User: The target is a DUF2087 domain-containing protein from the Terrabacteria group: MVWAPRGSESGSSSGSTDGAIGEPLQQALERRDKVLRAFLGDDGRLTAIPAKRAKRLVVLDLIARVFEPGERYPELEVNALLRAFHNDVAALRRYLVDEGFLDRAEGVYWRTGGSVDL

The starting design is a 69-residue minibinder: SKYYKKTYFLFFATIVYKVMKEEGVSVEDFLKFFRKRFLTMKKYGVFFSDKSNAEEWYEEAVKKVKALQ

Computed backbone of the complex, before any changes:
């Protein structure tokens, strides 16, 4: 169910260190958090939709978490939720569909990708 | 999430309500919708890395939304 964005995380290629099962994950989470800090303003909204795809995928994955896997959403509900993150709702919606976080048919949306908590 | 403050969660609730109200959704129907969205966001960690404060924030968001109806 979970995929990791390529390229948005500059993974360390060095080997593991002592106690290290959690360290590559912790480093990946810290890099994700750095992207989120750069693109979430002091008010918690997006300051911009990232131009670089690797960084944009991090932001889209966070936003996708407001959609419950297995539920369906009319476009009104999608737009209302996205508007709280950024004014350009149409761009966010298009990116979420194009990058495979959501799919749609006949004005109804559902989650098709993105991370879930393990 | 550690990136969000309580003030943004309350703001988030009011913005989503405003959009839905403009499309004719009643406050009662909004609150049914928002309860489900809150549970999803709590489950997947959008606003709540520490879930112990989540219900308090939710209750305040409900009060704020009702004040806007």
């Amino acid at each position: 169910m979970v995929w990791a964005p390529r390229g948005s995380e500059s993974g360390s290629s060095s080997g593991s260190t002592d106690g290290a099962i959690g360290e590559p994950l912790q480093q990946a989470l810290e890099r994700r958090d750095k992207v989120l800090r750069a693109f979430l303003g002091d008010d918690g909204r997006l300051t911009a939709i990232p131009a670089k795809r690797a960084k944009r995928l991090v932001v889209l994955d966070l936003i996708a978490r407001v959609f419950e896997p297995g539920e369906r959403y009319p476009e009104l509900e999608v737009n209302a939720l996205l508007r709280a993150f950024h004014n350009d709702v149409a761009a966010l919606r298009r990116y979420l569909v194009d990058e495979g976080f959501l799919d749609r048919a006949e004005g109804v949306y559902w989650r098709t990708g993105g991370s879930v908590d393990l | 999430s550690k990136y969000y403050k309580k003030t943004y969660f309350l703001f988030f609730a009011t913005i989503v309500y405003k959009v839905m109200k403009e499309e004719g959704v009643s406050v009662e129907d909004f609150l049914k919708f928002f309860r489900k969205r809150f549970l999803t966001m709590k489950k997947y960690g959008v606003f709540f890395s520490d879930k112990s404060n989540a219900e308090e924030w939710y209750e305040e968001a409900v009060k704020k939304v009702k004040a806007l109806q």

Where do they meet?

Reply: Two binder helices cover a hydrophobic patch around the target's Val66, Ala80, Leu81, Ala84 and Phe85, bordered by charged residues such as Asp43, Glu68 and Arg83. All structures and outcomes here are computed predictions of the interface, not measurements.

User: Would the p.Phe33Leu, p.Arg37Leu variant bind more weakly than the starting parent sequence, or more strongly?

Reply: Far more weakly, the predictions say. The binder's Phe33 and Arg37 both rest on target Leu81, and Arg37 also bonds to target Glu71 and Tyr73. Two shorter leucines yield no reliable docking, and neither can be blamed alone.

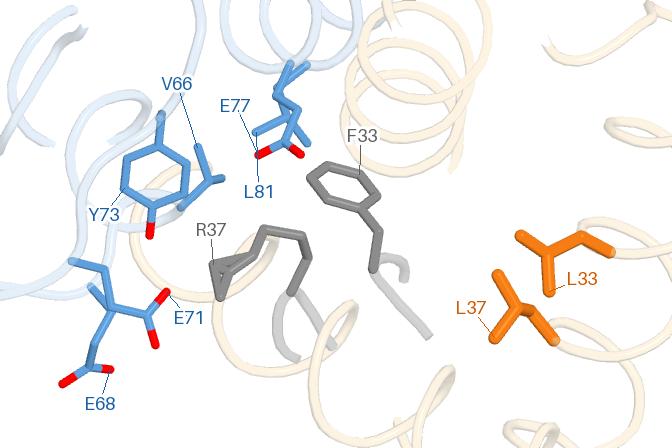
The p.Phe33Leu, p.Arg37Leu variant on the parent pose near target Glu71, Tyr73 and Leu81, with old side chains gray, new ones orange and target residues blue. Throughout, dashed lines are the polar contacts of just the one model drawn; the text counts only contacts that most of the models share.

User: Is the p.Met41Gln variant worse at binding than the parent sequence?

Reply: Yes, it is predicted to be far worse. Binder Met41 lies against target Val66. Glutamine gives no dependable pose, probably because its polar amide suits that greasy contact poorly.

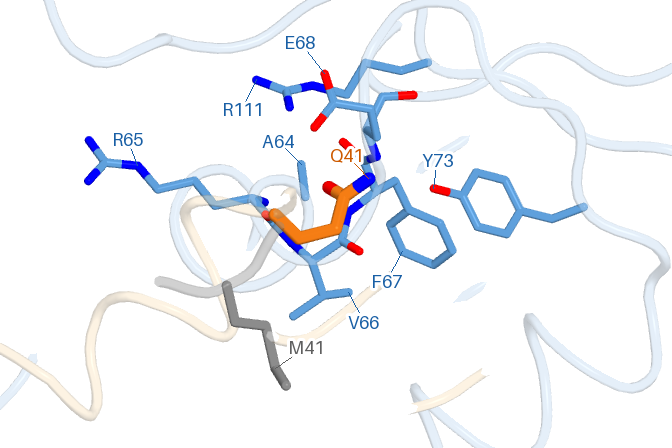
Mutation p.Met41Gln on the parent pose, near target Val66 and Phe67.

User: Would p.Val46Asp be a step backward?

Reply: Yes, predicted binding worsens sharply. The binder's loop residue Val46 nestles against target Arg65 and Val66. With aspartate, no convincing complex forms; burying a charge may cost more than the nearby arginine repays.

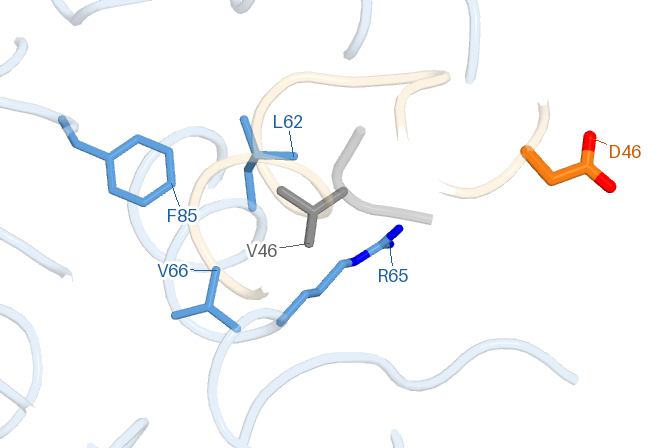
Mutation p.Val46Asp on the parent pose, near target Leu62, Arg65 and Val66.

User: Does binding get worse or better with p.Tyr44Asn?

Reply: Worse, as modelled. Asparagine holds on to target Arg65, but loses the tyrosine's hydrogen bond to target Glu68 and its contact with Pro69 and Val116. The ring's reach seems to matter.

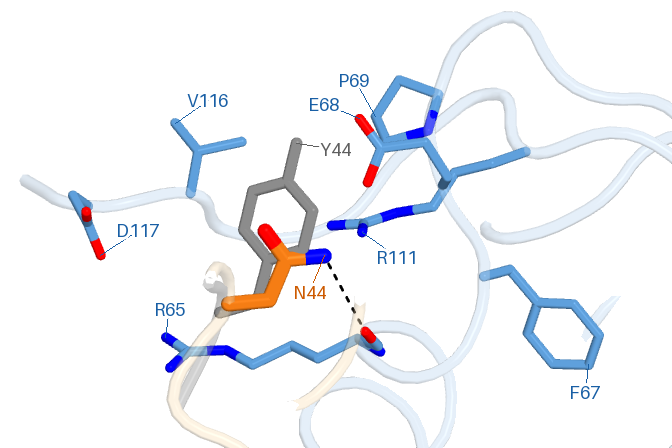
Mutation p.Tyr44Asn beside target Arg65, Glu68, Pro69 and Val116.

User: Is it true that p.Tyr3Glu with p.Tyr4Glu would leave binding unaffected?

Reply: No, predicted binding rises, and this becomes the parent sequence. Binder Tyr3 touches target Asp33, Leu36, Arg37 and Leu40, while Tyr4 touches target Gly44 and Leu62. Neither glutamate keeps a lasting contact, so the contacts don't explain the gain.

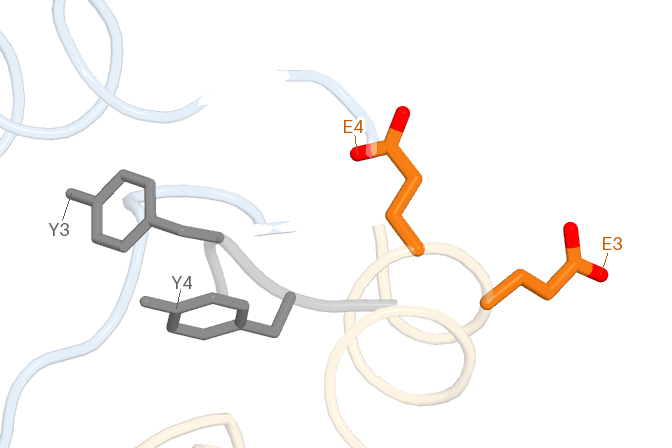
Mutations p.Tyr3Glu and p.Tyr4Glu, with the old binder overlaid on the new pose.

User: Does p.Phe33Tyr with p.Phe48Tyr disrupt association with the target?

Reply: Yes, severely, in the prediction. Binder Tyr33 keeps target Glu77 but loses Leu81, and binder Tyr44 loses its hydrogen bond to target Glu68. Binder position 48 has no stable contact either way. A hydroxyl may fit poorly at 33, though the mutations aren't separated.

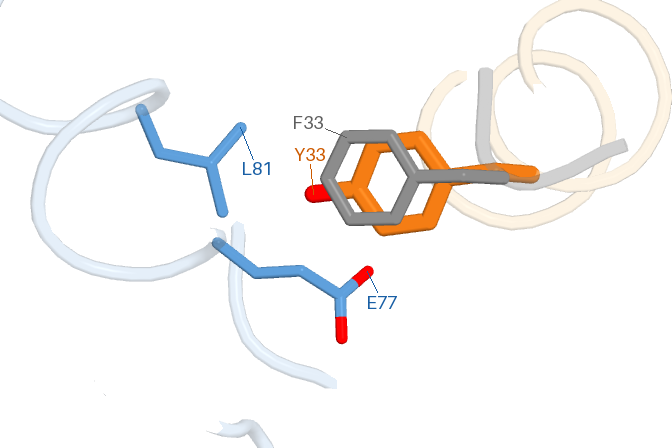
Mutation p.Phe33Tyr beside target Glu77 and Leu81.

User: Would the p.Glu3Tyr variant bind more weakly or more strongly?

Reply: More weakly, by prediction. The restored tyrosine meets target Leu36 and Leu40, but binder Phe11 shifts from target Asp43 to Arg45, and binder Tyr44 loses its bond to target Glu68. Glutamate may let the binder settle better overall.

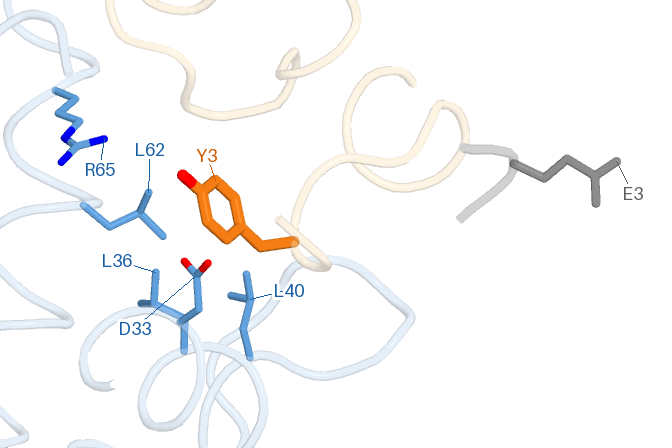
Mutation p.Glu3Tyr near target Leu36 and Leu40, with the old binder overlaid on the new pose.

User: Is the p.Tyr8Ala, p.Val16Ala variant worse at binding?

Reply: No, it is predicted to be comparable, and the parent sequence stays. Binder position 8 keeps target Asp43 while losing Asp42 and Gly44; position 16 keeps target Ala80 while losing Leu81. Neither larger side chain appears essential.

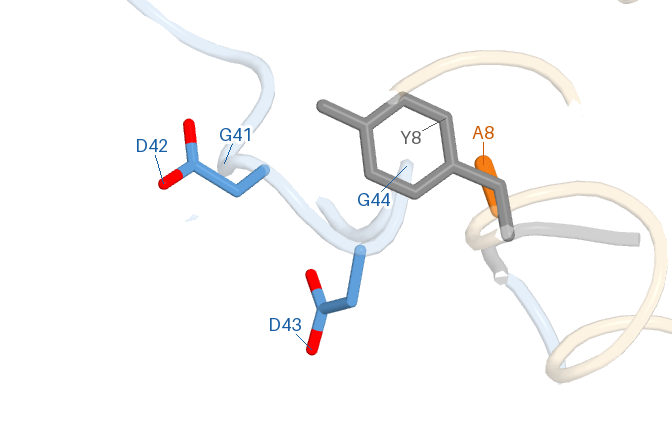
Mutation p.Tyr8Ala beside target Asp42, Asp43 and Gly44.

User: Would p.Phe11Asn be a step backward?

Reply: No, it is a predicted step forward and joins the parent sequence. Phenylalanine merely leans on target Asp43, whereas asparagine hydrogen-bonds to its backbone. Binder Tyr8 also gains a bond to the backbone of target Gly41. A small amide seems to suit this polar loop.

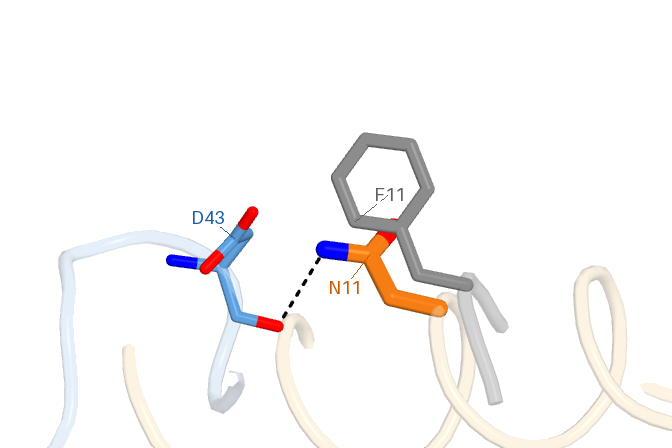
Mutation p.Phe11Asn beside target Asp43.

User: Does binding get worse or better with p.Ile15Asp plus p.Arg37Leu?

Reply: Much worse, as computed, and the binder sits differently. Its position 15 trades packing against target Arg45, Arg83 and Ala84 for a salt bridge with Arg83. Its Leu37 touches target Ala80 and Leu81 but cannot make arginine's polar bonds. Either mutation could drive the shift.

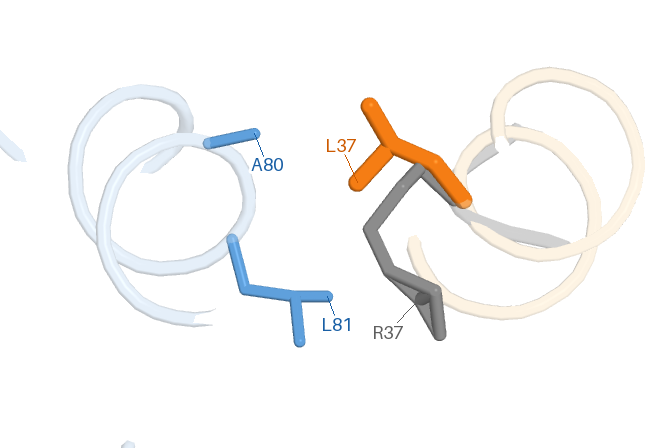
Mutation p.Arg37Leu near target Ala80 and Leu81, with the old binder overlaid on the new pose.

User: Would p.Val16Trp with p.Lys36His leave binding unaffected?

Reply: No, predicted binding drops steeply, with no trustworthy pose. Binder Val16 fits against target Ala80 and Leu81, while binder Lys36 has no regular partner on the target. Crowding by tryptophan is plausible, though this pair cannot establish it.

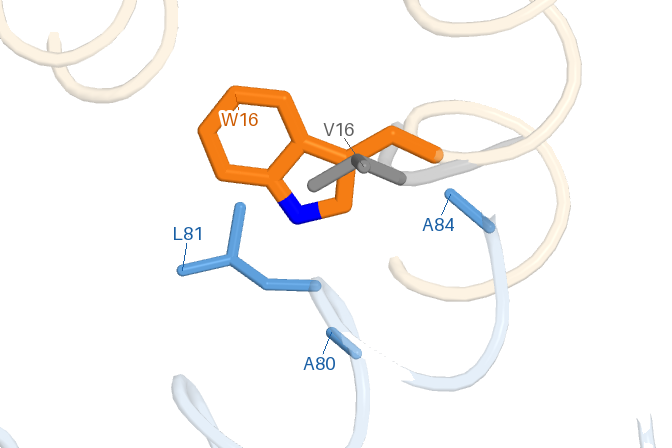
Mutation p.Val16Trp beside target Ala80, Leu81 and Ala84.

User: Does p.Asn11Tyr disrupt association?

Reply: Yes, modelled association weakens. Tyrosine rests on target Asp43, as phenylalanine does, without the backbone hydrogen bond. That supports the bond as asparagine's advantage.

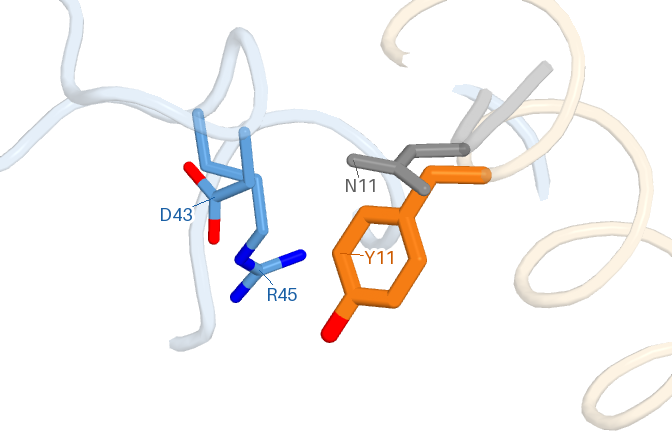
Mutation p.Asn11Tyr beside target Asp43 and Arg45.

User: Would the p.Thr7Ile, p.Lys36Gln variant bind more weakly or more strongly?

Reply: Probably neither; predicted binding is roughly equal, so the parent sequence stands. Binder position 7 only grazes target Asp42 with either side chain, and position 36 stays off the interface.

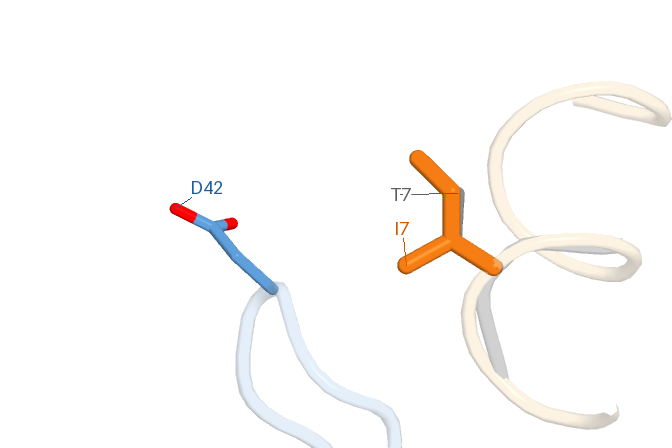
Mutation p.Thr7Ile beside target Asp42.

User: Is the p.Val16Thr, p.Arg37Val variant worse at binding?

Reply: No, it is computed to be comparable, and isn't carried forward. Binder Thr16 keeps target Ala80 but loses Leu81. Binder Val37 keeps target Leu81 but loses the salt bridge to Glu71 and hydrogen bonds to Val66 and Tyr73. Those bonds appear dispensable here, perhaps offset by binder Phe12 reaching target Val66.

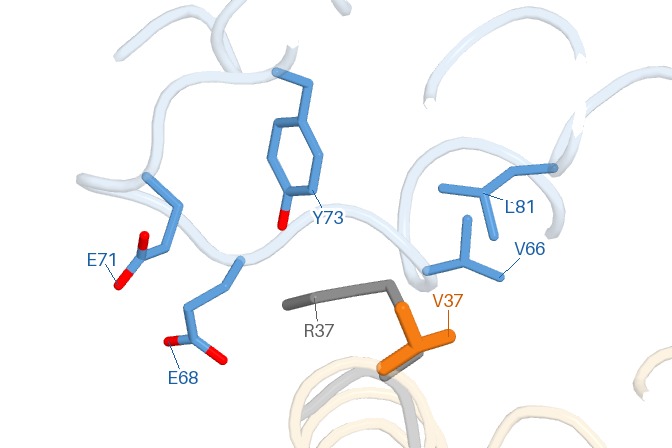
Mutation p.Arg37Val beside target Val66, Glu71, Tyr73 and Leu81.

User: Would p.Tyr8Lys with p.Thr40Met be a step backward?

Reply: No, the prediction is more like standing still, and neither is kept. Binder Lys8 still lines the target's Asp42 loop, without the bond to Gly41. Binder Met40 touches target Val66 and Glu68, but binder positions 40, 43 and 44 lose their polar links to Glu68. New packing by the binder's Val46 and Phe47 may compensate.

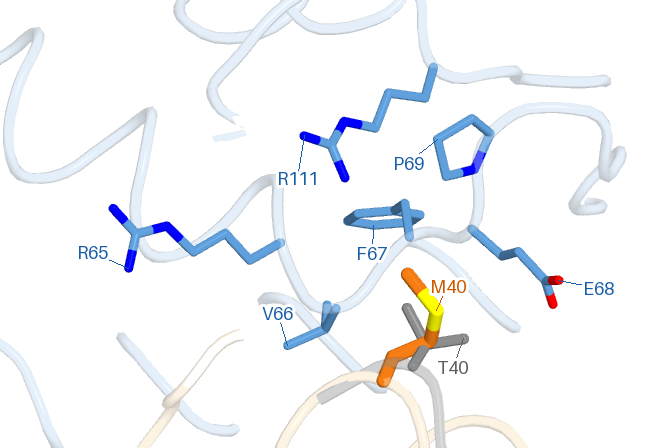
Mutation p.Thr40Met beside target Val66, Phe67 and Glu68.

User: Does binding get worse or better with p.Phe12Leu plus p.Glu23Arg?

Reply: Far worse, by prediction. Binder Leu12 keeps target Ala84 and Phe85 but no longer reaches Leu81, while binder position 23 touches target Leu76 either way. The binder's Met20 and Phe47 also lose target Leu76 and Phe85, respectively. Looser packing is a likely cause, though the charge reversal may contribute.

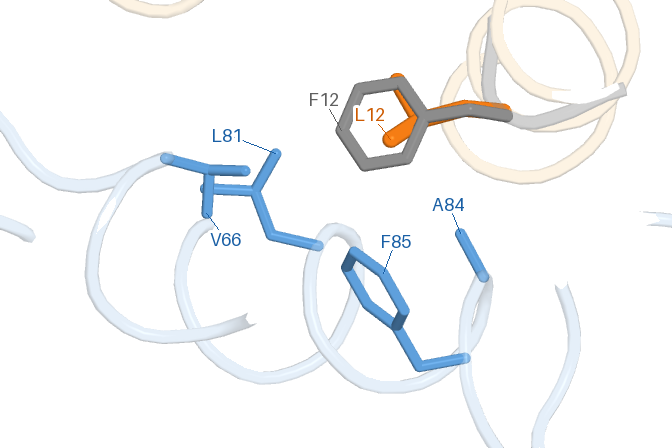
Mutation p.Phe12Leu beside target Leu81, Ala84 and Phe85.

User: Is it true that p.Val16Trp alone would leave binding unaffected?

Reply: No, predicted binding falls drastically, with no credible docking. Tryptophan therefore does the damage unaided. Since alanine and threonine are tolerated in their paired variants, space against target Ala80 and Leu81 is probably the limit.

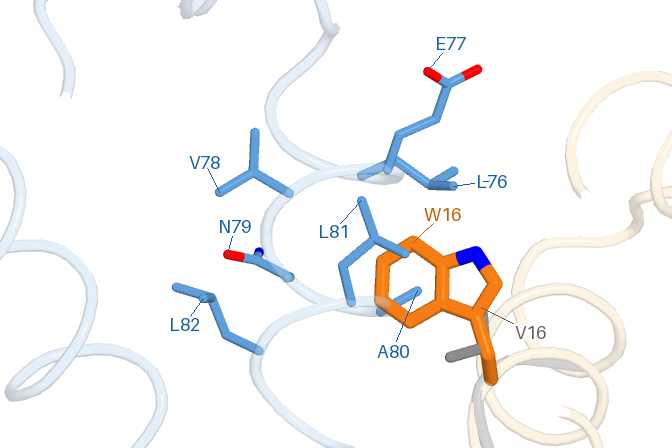
Mutation p.Val16Trp on the parent pose, near target Glu77, Ala80 and Leu81.

User: Which variant ranks best overall?

Reply: The one carrying p.Tyr3Glu, p.Tyr4Glu and p.Phe11Asn, predicted to bind far better than the start: SKEEKKTYFLNFATIVYKVMKEEGVSVEDFLKFFRKRFLTMKKYGVFFSDKSNAEEWYEEAVKKVKALQ

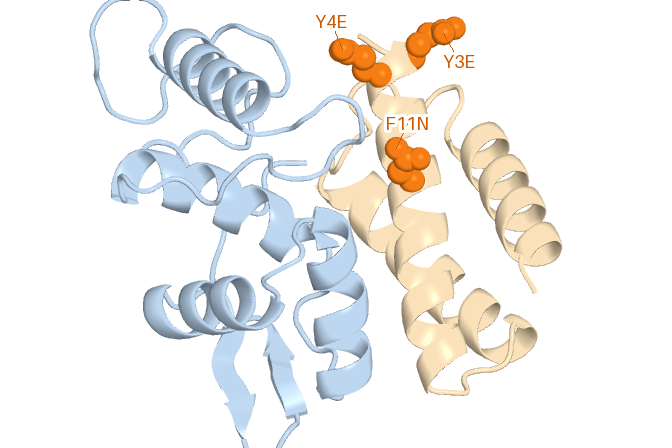
The final complex, with the target pale blue, the binder pale orange and side chains that differ from the start as orange spheres.

User: What does this target want from a binder?

Reply: The predictions favor hydrophobic cover for target Val66 from binder Met41 and Val46, with Tyr44's ring alongside. They also favor keeping binder Phe12, Ile15 and Phe33 against the target helix bearing Leu81 and Ala84, although that evidence comes from paired mutations. Binder position 16 does best staying small, position 11 as an asparagine bonding to the target backbone, and positions 3 and 4 as glutamates, with only 3 tested alone.

Binder positions 7, 8, 36 and 40 tolerate some change, as does 37 in the valine variant. The predictions argue against bulk at 16, aromatic rings at 3 and 11, and polar or charged replacements at 41 and 46.